Side-chain replacements in a minibinder against a core-binding domain protein

The site on this core-binding (CB) domain-containing protein from Hyphomicrobiales posed a mixed chemical problem. Its helices and strands presented aliphatic side chains alongside polar groups and exposed backbone, so a binder had to cover greasy surface without leaving buried hydrogen-bonding groups unpartnered.

Target sequence: MQTDFDTLTNFVGQQLIRGKLTPNTANSYHSSLNRVFECATDAEKANVFNIDLHALFARFRQANTDLGDSTAASYEGRVRAAIKSFAGFIAAEGKISGTPATMGTLSIPIRAGLVKIDGLPSDLTAAEANRIATMIAAMAT

Starting minibinder, 77 residues: SISSEEEAEEKEEYEAAIEIMAEVEAAGRGDEPPRTLEEAIASLYYQKYILRKNGYNGWAIIIKEIIKLLKKEKAKQ

This is the structural model for those sequences.
């Protein structure tokens, strides 16, 4: 299992596809990872589990002195949460990272919630997708 | 396959979407459902981009059609 930054970023996208993260949470993880890791060394990006996070976050705050303490802490908390989730996934699955999800959930935000289309195969064809989309459109009338 | 112009438009849609989602997050509403059609559409553009980058092209077709429906509804406002 690769444990570099790009693999961590891809893991977040796959968790969205698996329906384990909401779109907002996945985006906040991606945004926080990208922002904080602008301050990361190549060695830190090569293995996210071998990072002194205290040192990384100190560099992050030094590079972003215009951020309030609460905002910076939120970015740092999301980075910690993403890395922890990735570690938990590796420990539970024992699989090579980067394998695309075979089944997943499409989350459609409307009103006060998410409408979920679960059980979509990764190889859904254009014909099947158009049939689903047509049914959805018909319900809107 | 999509043209370089379509790829540029797709990335522009994604970048505009993540700006809206960042505003929602900065307002402390990251764990809440969208309050506007604009926020819902942004979430779908973000997901569409992630899906296409990961090869889930059929799923992206579904999202594209839902975005069309939401944009039609937004235009009534």
């Amino acid at each position: 299992m690769q444990t570099d930054f790009d693999t961590l970023t891809n893991f977040v996208g796959q968790q969205l596809i698996r329906g384990k993260l909401t779109p907002n949470t996945a985006n906040s993880y991606h945004s926080s990872l990208n922002r904080v890791f602008e301050c990361a060394t190549d060695a830190e990006k090569a293995n996210v589990f071998n990072i002194d996070l205290h040192a990384l976050f100190a560099r992050f705050r030094q590079a972003n002195t215009d951020l309030g303490d609460s905002t910076a802490a939120s970015y740092e908390g999301r980075v910690r949460a993403a890395i922890k989730s990735f570690a938990g996934f590796i420990a539970a699955e024992g699989k090579i990272s980067g394998t695309p999800a075979t089944m997943g959930t499409l989350s459609i935000p409307i009103r006060a919630g998410l409408v979920k289309i679960d059980g979509l195969p990764s190889d859904l064809t254009a014909a099947e997708a158009n049939r689903i989309a047509t049914m959805i459109a018909a319900m809107a009338t | 396959s999509i043209s370089s112009e379509e790829e540029a438009e797709e990335k522009e849609e994604y970048e505009a979407a993540i700006e809206i989602m960042a505003e929602v997050e900065a307002a402390g509403r990251g764990d809440e459902p969208p309050r506007t059609l604009e926020e819902a559409i942004a979430s779908l553009y973000y997901q569409k981009y992630i899906l296409r980058k990961n090869g889930y092209n059929g799923w992206a077709i579904i999202i594209k059609e839902i975005i069309k429906l939401l944009k039609k509804e937004k235009a009534k406002q």

All structures and binding effects here were computed, and none was measured. Each step was made from, and compared with, the best design so far, called the reference.

Step 1. For this binder, I18L with A22V in helix 1 was predicted to be binding-neutral. Both original residues only grazed target Asn27. Leu18 settled against target Ser31 while Val22 stayed peripheral, suggesting that little was at stake along this edge. The start remained the reference.

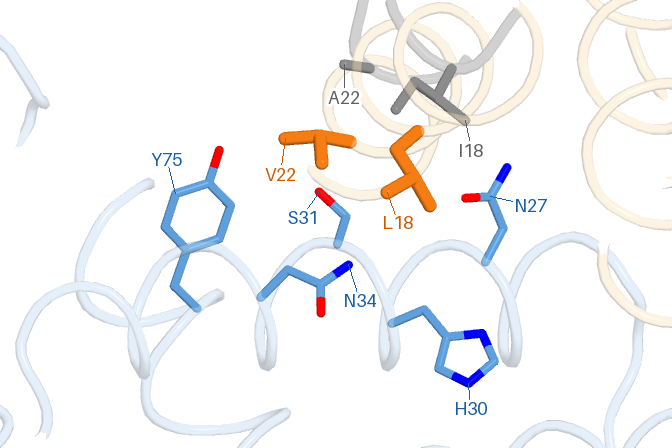
I18L and A22V near target Asn27, Ser31 and Tyr75, with old side chains gray, new ones orange and target residues blue. Here and below, any dashes link polar atoms that lie close in one sampled model; some don't hold up in repeat predictions, and the text doesn't count them.

Step 2. With Y46F in helix 2 and L69Y in helix 3, the binder was expected to bind worse. Phe46 kept a ring against the target but lacked tyrosine's hydrogen bonds to target His30 and the backbone of Ala26 and Asn27. Position 69 exchanged target Ile136 and Ala137 for Ala140. Either change could have been costly.

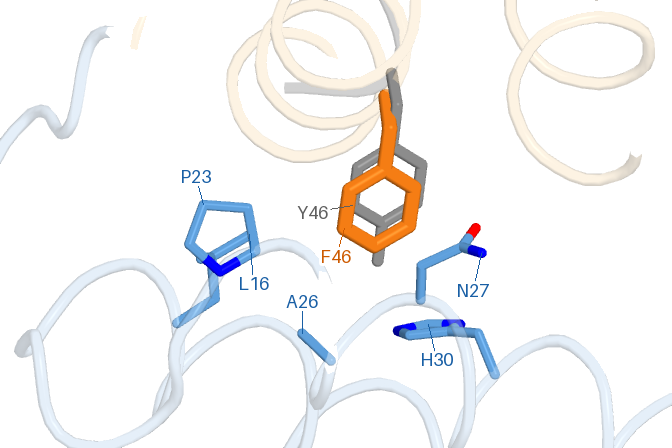
Y46F beside target Ala26, Asn27 and His30.

Step 3. E25A in helix 1, together with Y46I, weakened modelled binding. Alanine removed a salt bridge to target Arg78. The short, branched Ile46 reached only target Asn27 and could make none of the hydroxyl's hydrogen bonds. Binder Tyr14 picked up target His30, apparently without making good the losses.

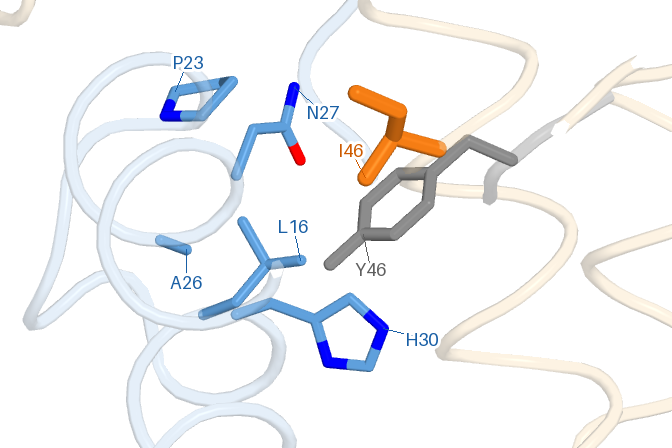
Y46I with target Leu16, Asn27 and His30.

Step 4. When N54T in helix 2 and Y56M in the following loop were introduced, predicted binding weakened. Thr54 drew away from target Gln14 and Ile17. Met56 still met target Ile17 and Ser122, but without tyrosine's ring or its bond to the Ala101 backbone. Losing that flat surface may have mattered, though the pairing left the cause open.

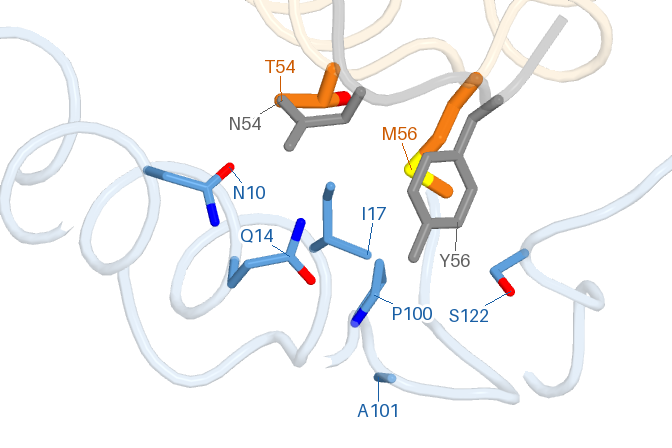
N54T and Y56M near target Gln14, Ile17, Ala101 and Ser122.

Step 5. L70Y in helix 3 was predicted to help binding, and this design became the reference. Leu70 had made no lasting contact, whereas the longer tyrosine hydrogen-bonded to the backbone of target Pro109. That added anchor probably explained the gain, even as a backbone bond between binder Glu32 and target Asn24 disappeared.

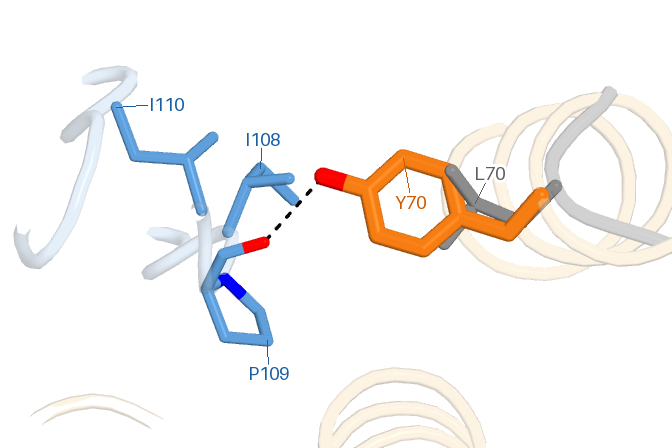
L70Y beside target Ile108, Pro109 and Ile110.

Step 6. With Y46I and the helix 3 replacement W59K in place, computed binding was far worse. Ile46 again retained only target Asn27. Trp59 had covered a broad patch including target Ile17, Leu106, Leu120 and Leu124, of which lysine kept Leu106 and Leu120. Putting a charge among leucines probably compounded the loss at position 46.

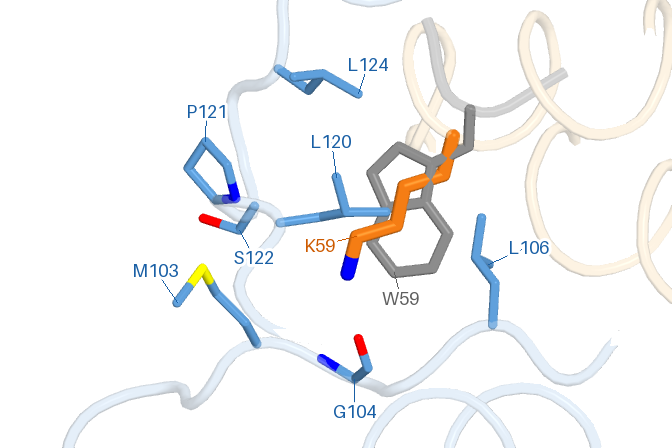
W59K against target Leu106, Leu120, Pro121 and Leu124.

Step 7. Y46F alone weakened predicted binding. The ring still lay against target Ala26, Asn27 and His30, but the hydrogen bonds were gone, along with contacts to Leu16 and Pro23. Since the two side chains differ only by a hydroxyl, this step isolated that group's value.

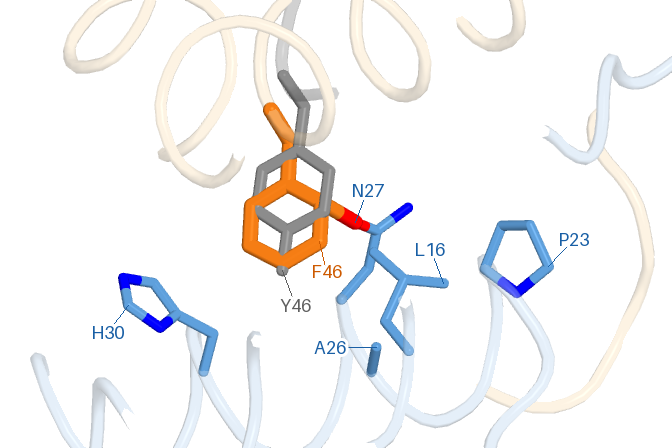
Y46F among target Leu16, Pro23, Ala26, Asn27 and His30.

Step 8. Once Y56F and W59M were introduced, modelled binding improved greatly, and both were carried forward. Phe56 added target Thr102, while Met59 lay along target Gly104, Thr105, Leu106 and Leu120. Each gave up a hydrogen bond to the target backbone, so the contacts alone did not explain so large a gain. Smaller nonpolar side chains may simply have fitted better.

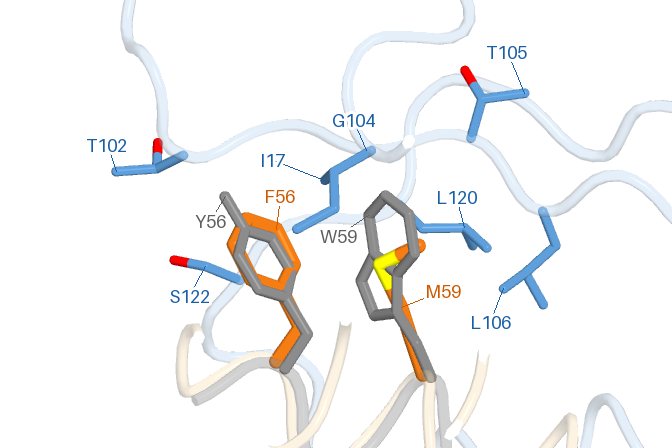
Y56F and W59M with target Ile17, Thr102, Leu106 and Leu120.

Step 9. E32R, in the loop after helix 1, and N54K were together predicted to hinder binding severely. Position 32 only skimmed target Asn24 either way. Lys54 switched its hydrogen bond from target Gln14 to Asn10 and lay against Gly13, Gln14 and Ile17. Nothing in those contacts accounted for the drop, though the added positive charge was a possible cause.

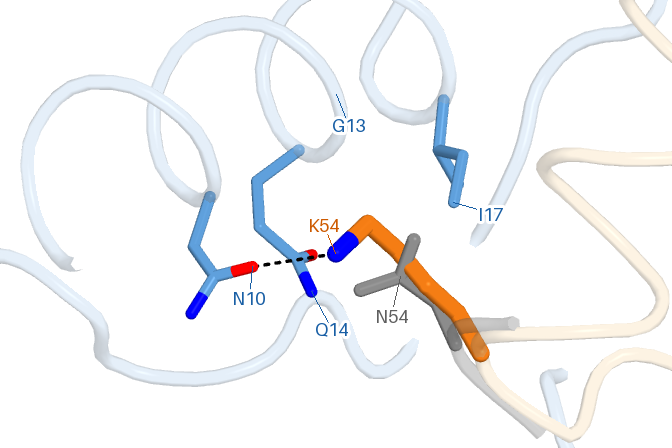
N54K beside target Asn10, Gly13, Gln14 and Ile17.

Step 10. With L44N in helix 2, the binder was expected to bind far worse. Leu44 had rested on the ring of target Pro109. The variant could not be placed reliably, so its contacts were unknown, but an amide would plausibly suit that nonpolar spot poorly and might also unsettle the helix.

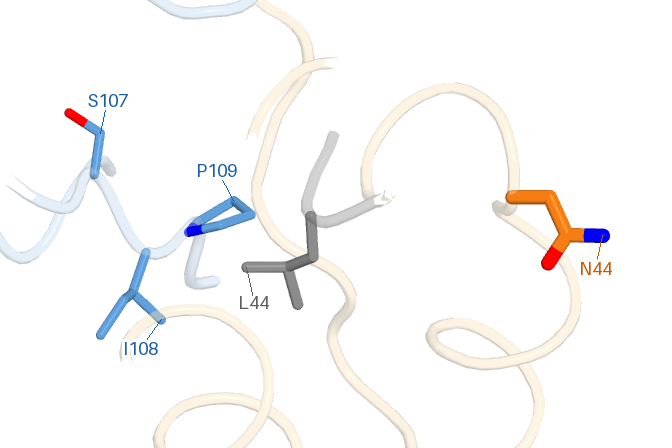
L44N, laid onto the earlier design's pose, near target Ser107, Ile108 and Pro109.

Step 11. The loop replacement P33V, combined with Y46W, sharply weakened computed binding. Val33 kept target Ala112 but lost Arg111 and Gly113. Trp46 covered much the same surface as tyrosine without its hydrogen bonds, suggesting that aromatic bulk was no substitute for a well-placed hydroxyl.

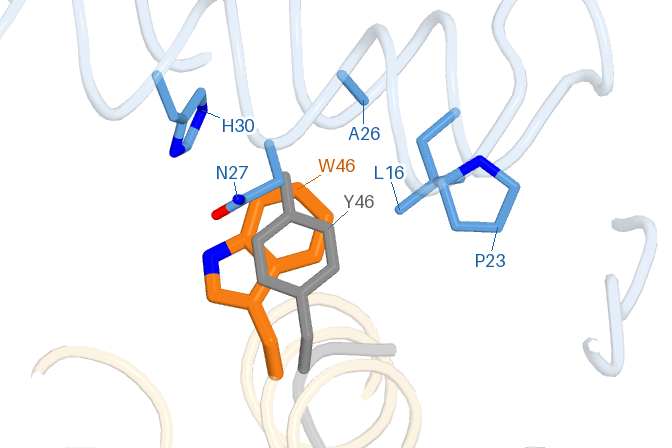
Y46W against target Leu16, Ala26, Asn27 and His30.

Step 12. When the loop replacement P34A was introduced with M59L, predicted binding improved, and both entered the reference. Ala34 made looser contact with target Pro109. Leu59 traded target Thr105 for Leu124, and neighbouring binder Phe56 gained target Met103 and Gly104. A snugger fit among the target's leucines seemed likely, although neither replacement was tested alone.

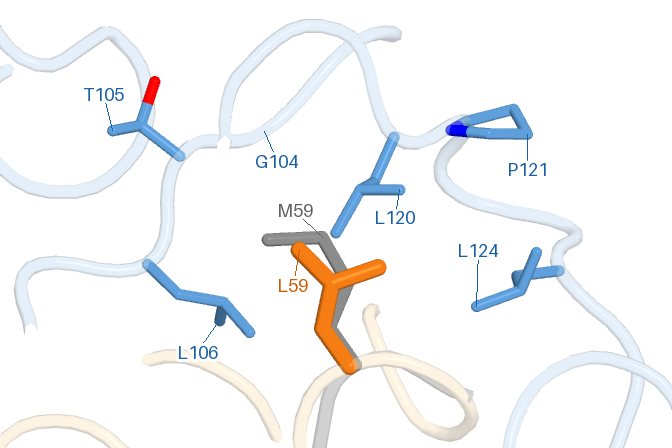
M59L among target Gly104, Leu106, Leu120 and Leu124.

Step 13. For this binder, I18E with I50L in helix 2 was predicted to hinder binding badly. Glu18 largely let go of target Asn27. Ile50 had spanned target Gly13, Leu16, Ile17 and His30, whereas leucine met only His30. Because these side chains are isomers, the lost contacts hinted that the position of the branch mattered.

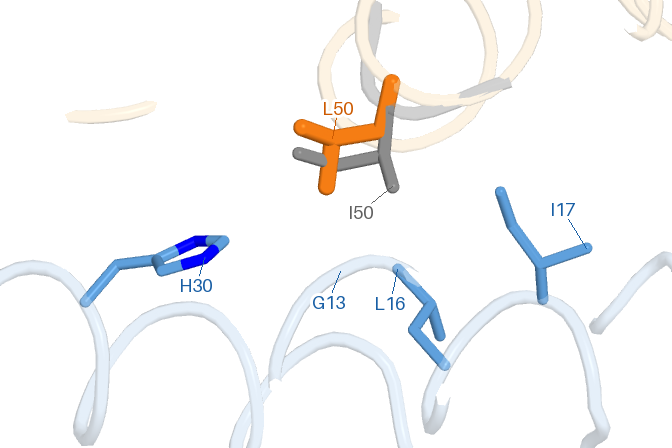
I50L with target Gly13, Leu16, Ile17 and His30.

Step 14. With Y46E in place, modelled binding was far worse. Glutamate touched only target Asn27 and reproduced none of tyrosine's hydrogen bonds. A carboxylate cannot donate to backbone carbonyls and is costly to strip of water, which probably added to the loss of the ring.

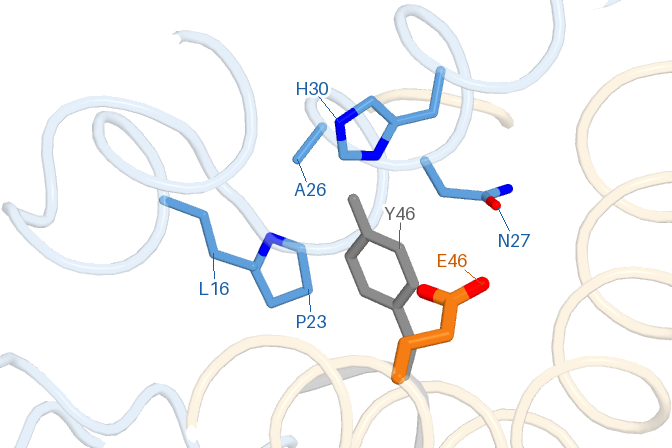
Y46E near target Ala26, Asn27 and His30.

Step 15. N54A left predicted binding essentially unchanged, and the reference kept asparagine. Alanine gave up the hydrogen bond to target Gln14 and most contact with Ile17, so these appeared dispensable. Losing that bond was therefore an unlikely explanation for steps 4 and 9.

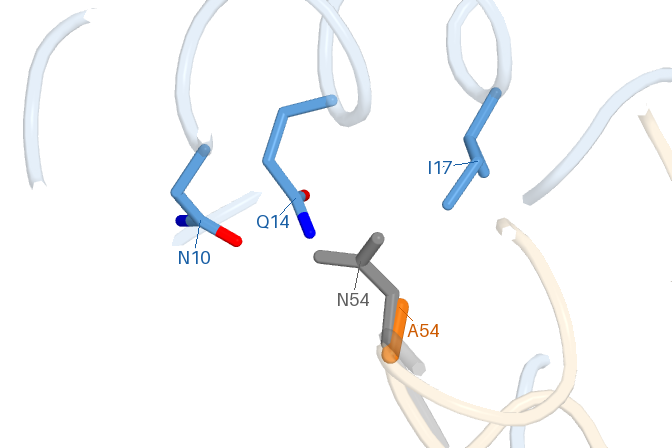
N54A beside target Asn10, Gln14 and Ile17.

Step 16. When I50F and F56Y were introduced, computed binding weakened. Phe50, despite its size, lost target Leu16 and Ile17. Tyr56 regained the bond to the backbone of target Ala101 but left Thr102 and Met103. Both positions thus surrendered close packing, which the restored bond apparently did not repay.

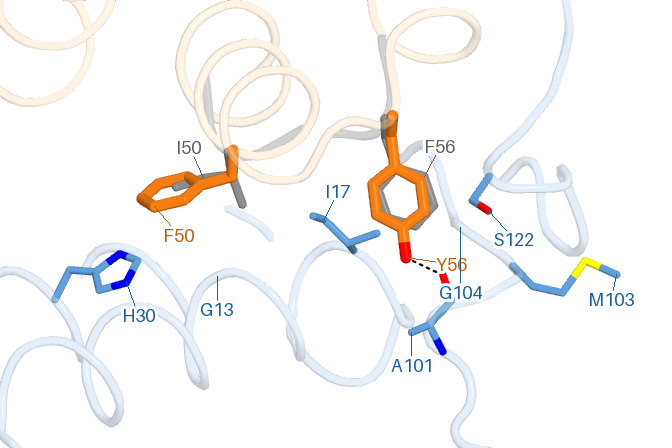
I50F and F56Y with target Gly13, Ile17, His30, Ala101 and Ser122.

Step 17. Q47Y in helix 2 was predicted to hinder binding greatly. Tyrosine preserved glutamine's contact with target Pro23 and its bond to the Ser107 backbone, adding Leu16, Leu106 and a bond to the Thr105 backbone. These gains did not explain the result. Binder Ile18, Met21 and Pro33 lost contacts, so the larger ring may have disturbed the overall fit.

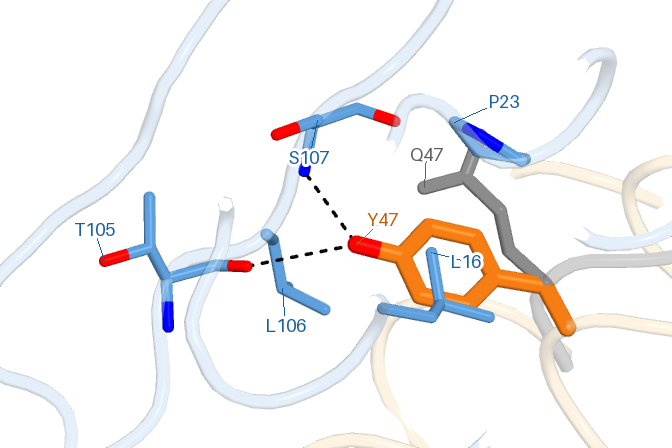
Q47Y among target Leu16, Pro23, Thr105, Leu106 and Ser107.

Step 18. With E25L and the helix 3 replacement I62A, the binder was expected to bind worse. Leu25 traded the salt bridge for packing against target Ser28, Tyr75 and Arg78. Ala62 lost target Leu106 and Ile132 and scarcely reached Ala129, probably leaving a hydrophobic gap. The two effects could not be separated.

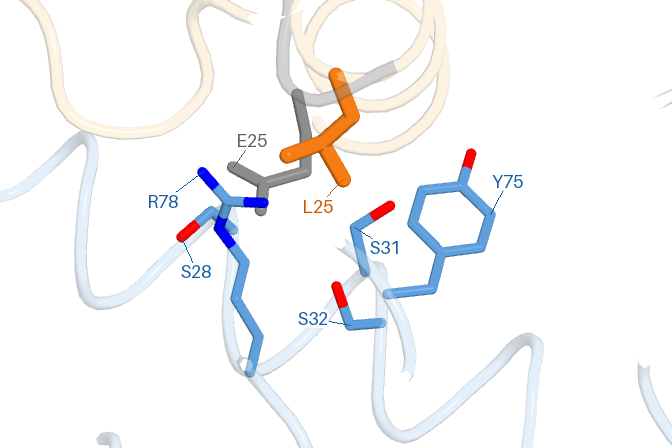
E25L, with the old binder laid onto the new pose, near target Ser28, Tyr75 and Arg78.

Step 19. Q47M with L59F greatly weakened modelled binding. Met47 stayed against target Pro23 and Ser107 but lacked the amide's hydrogen bond to the backbone. Phe59 extended to target Pro121 and Ser122, while binder Ile50 and Phe56 lost contacts. An unpartnered backbone group, crowding by the ring, or both could have been responsible.

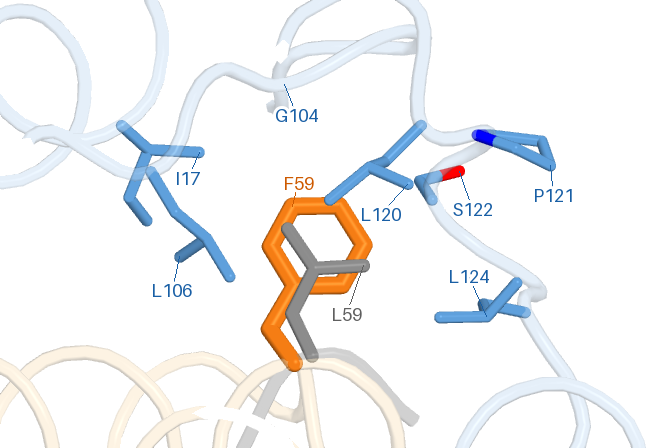
L59F against target Leu106, Leu120, Pro121, Ser122 and Leu124.

The best design was the reference from step 12, carrying P34A, Y56F, W59L and L70Y relative to the start. It was predicted to bind far better than the start, with a confidently modelled interface.

Final sequence: SISSEEEAEEKEEYEAAIEIMAEVEAAGRGDEPARTLEEAIASLYYQKYILRKNGFNGLAIIIKEIIKLYKKEKAKQ

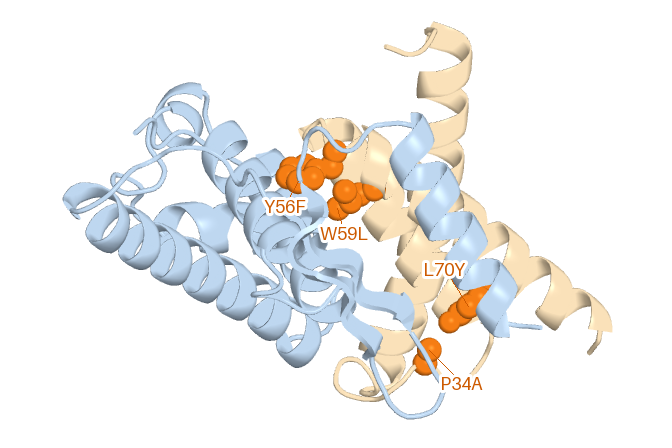
The whole final complex, with the target pale blue, the binder pale orange and side chains that differ from the start as orange spheres.

On binder helix 2, the predictions favored Tyr46 for its ring and hydroxyl, nonpolar Leu44 against target Pro109, and Gln47 bonded to the backbone of target Ser107. On helix 3 they favored Tyr70, which reached the backbone of target Pro109. Paired replacements pointed less firmly to beta-branched Ile50, Phe56 in the loop, and medium-sized aliphatic residues at 59 and 62 over the target's leucine-rich surface. Binder position 54 tolerated alanine, and 18 and 22 accepted conservative changes. The predictions argued against removing the hydroxyl at 46, making 44 polar or putting tyrosine at 47, and more tentatively against charge or aromatic bulk at 59. Overall they favored well-fitted nonpolar side chains and a few specific hydrogen bonds over simply adding contacts.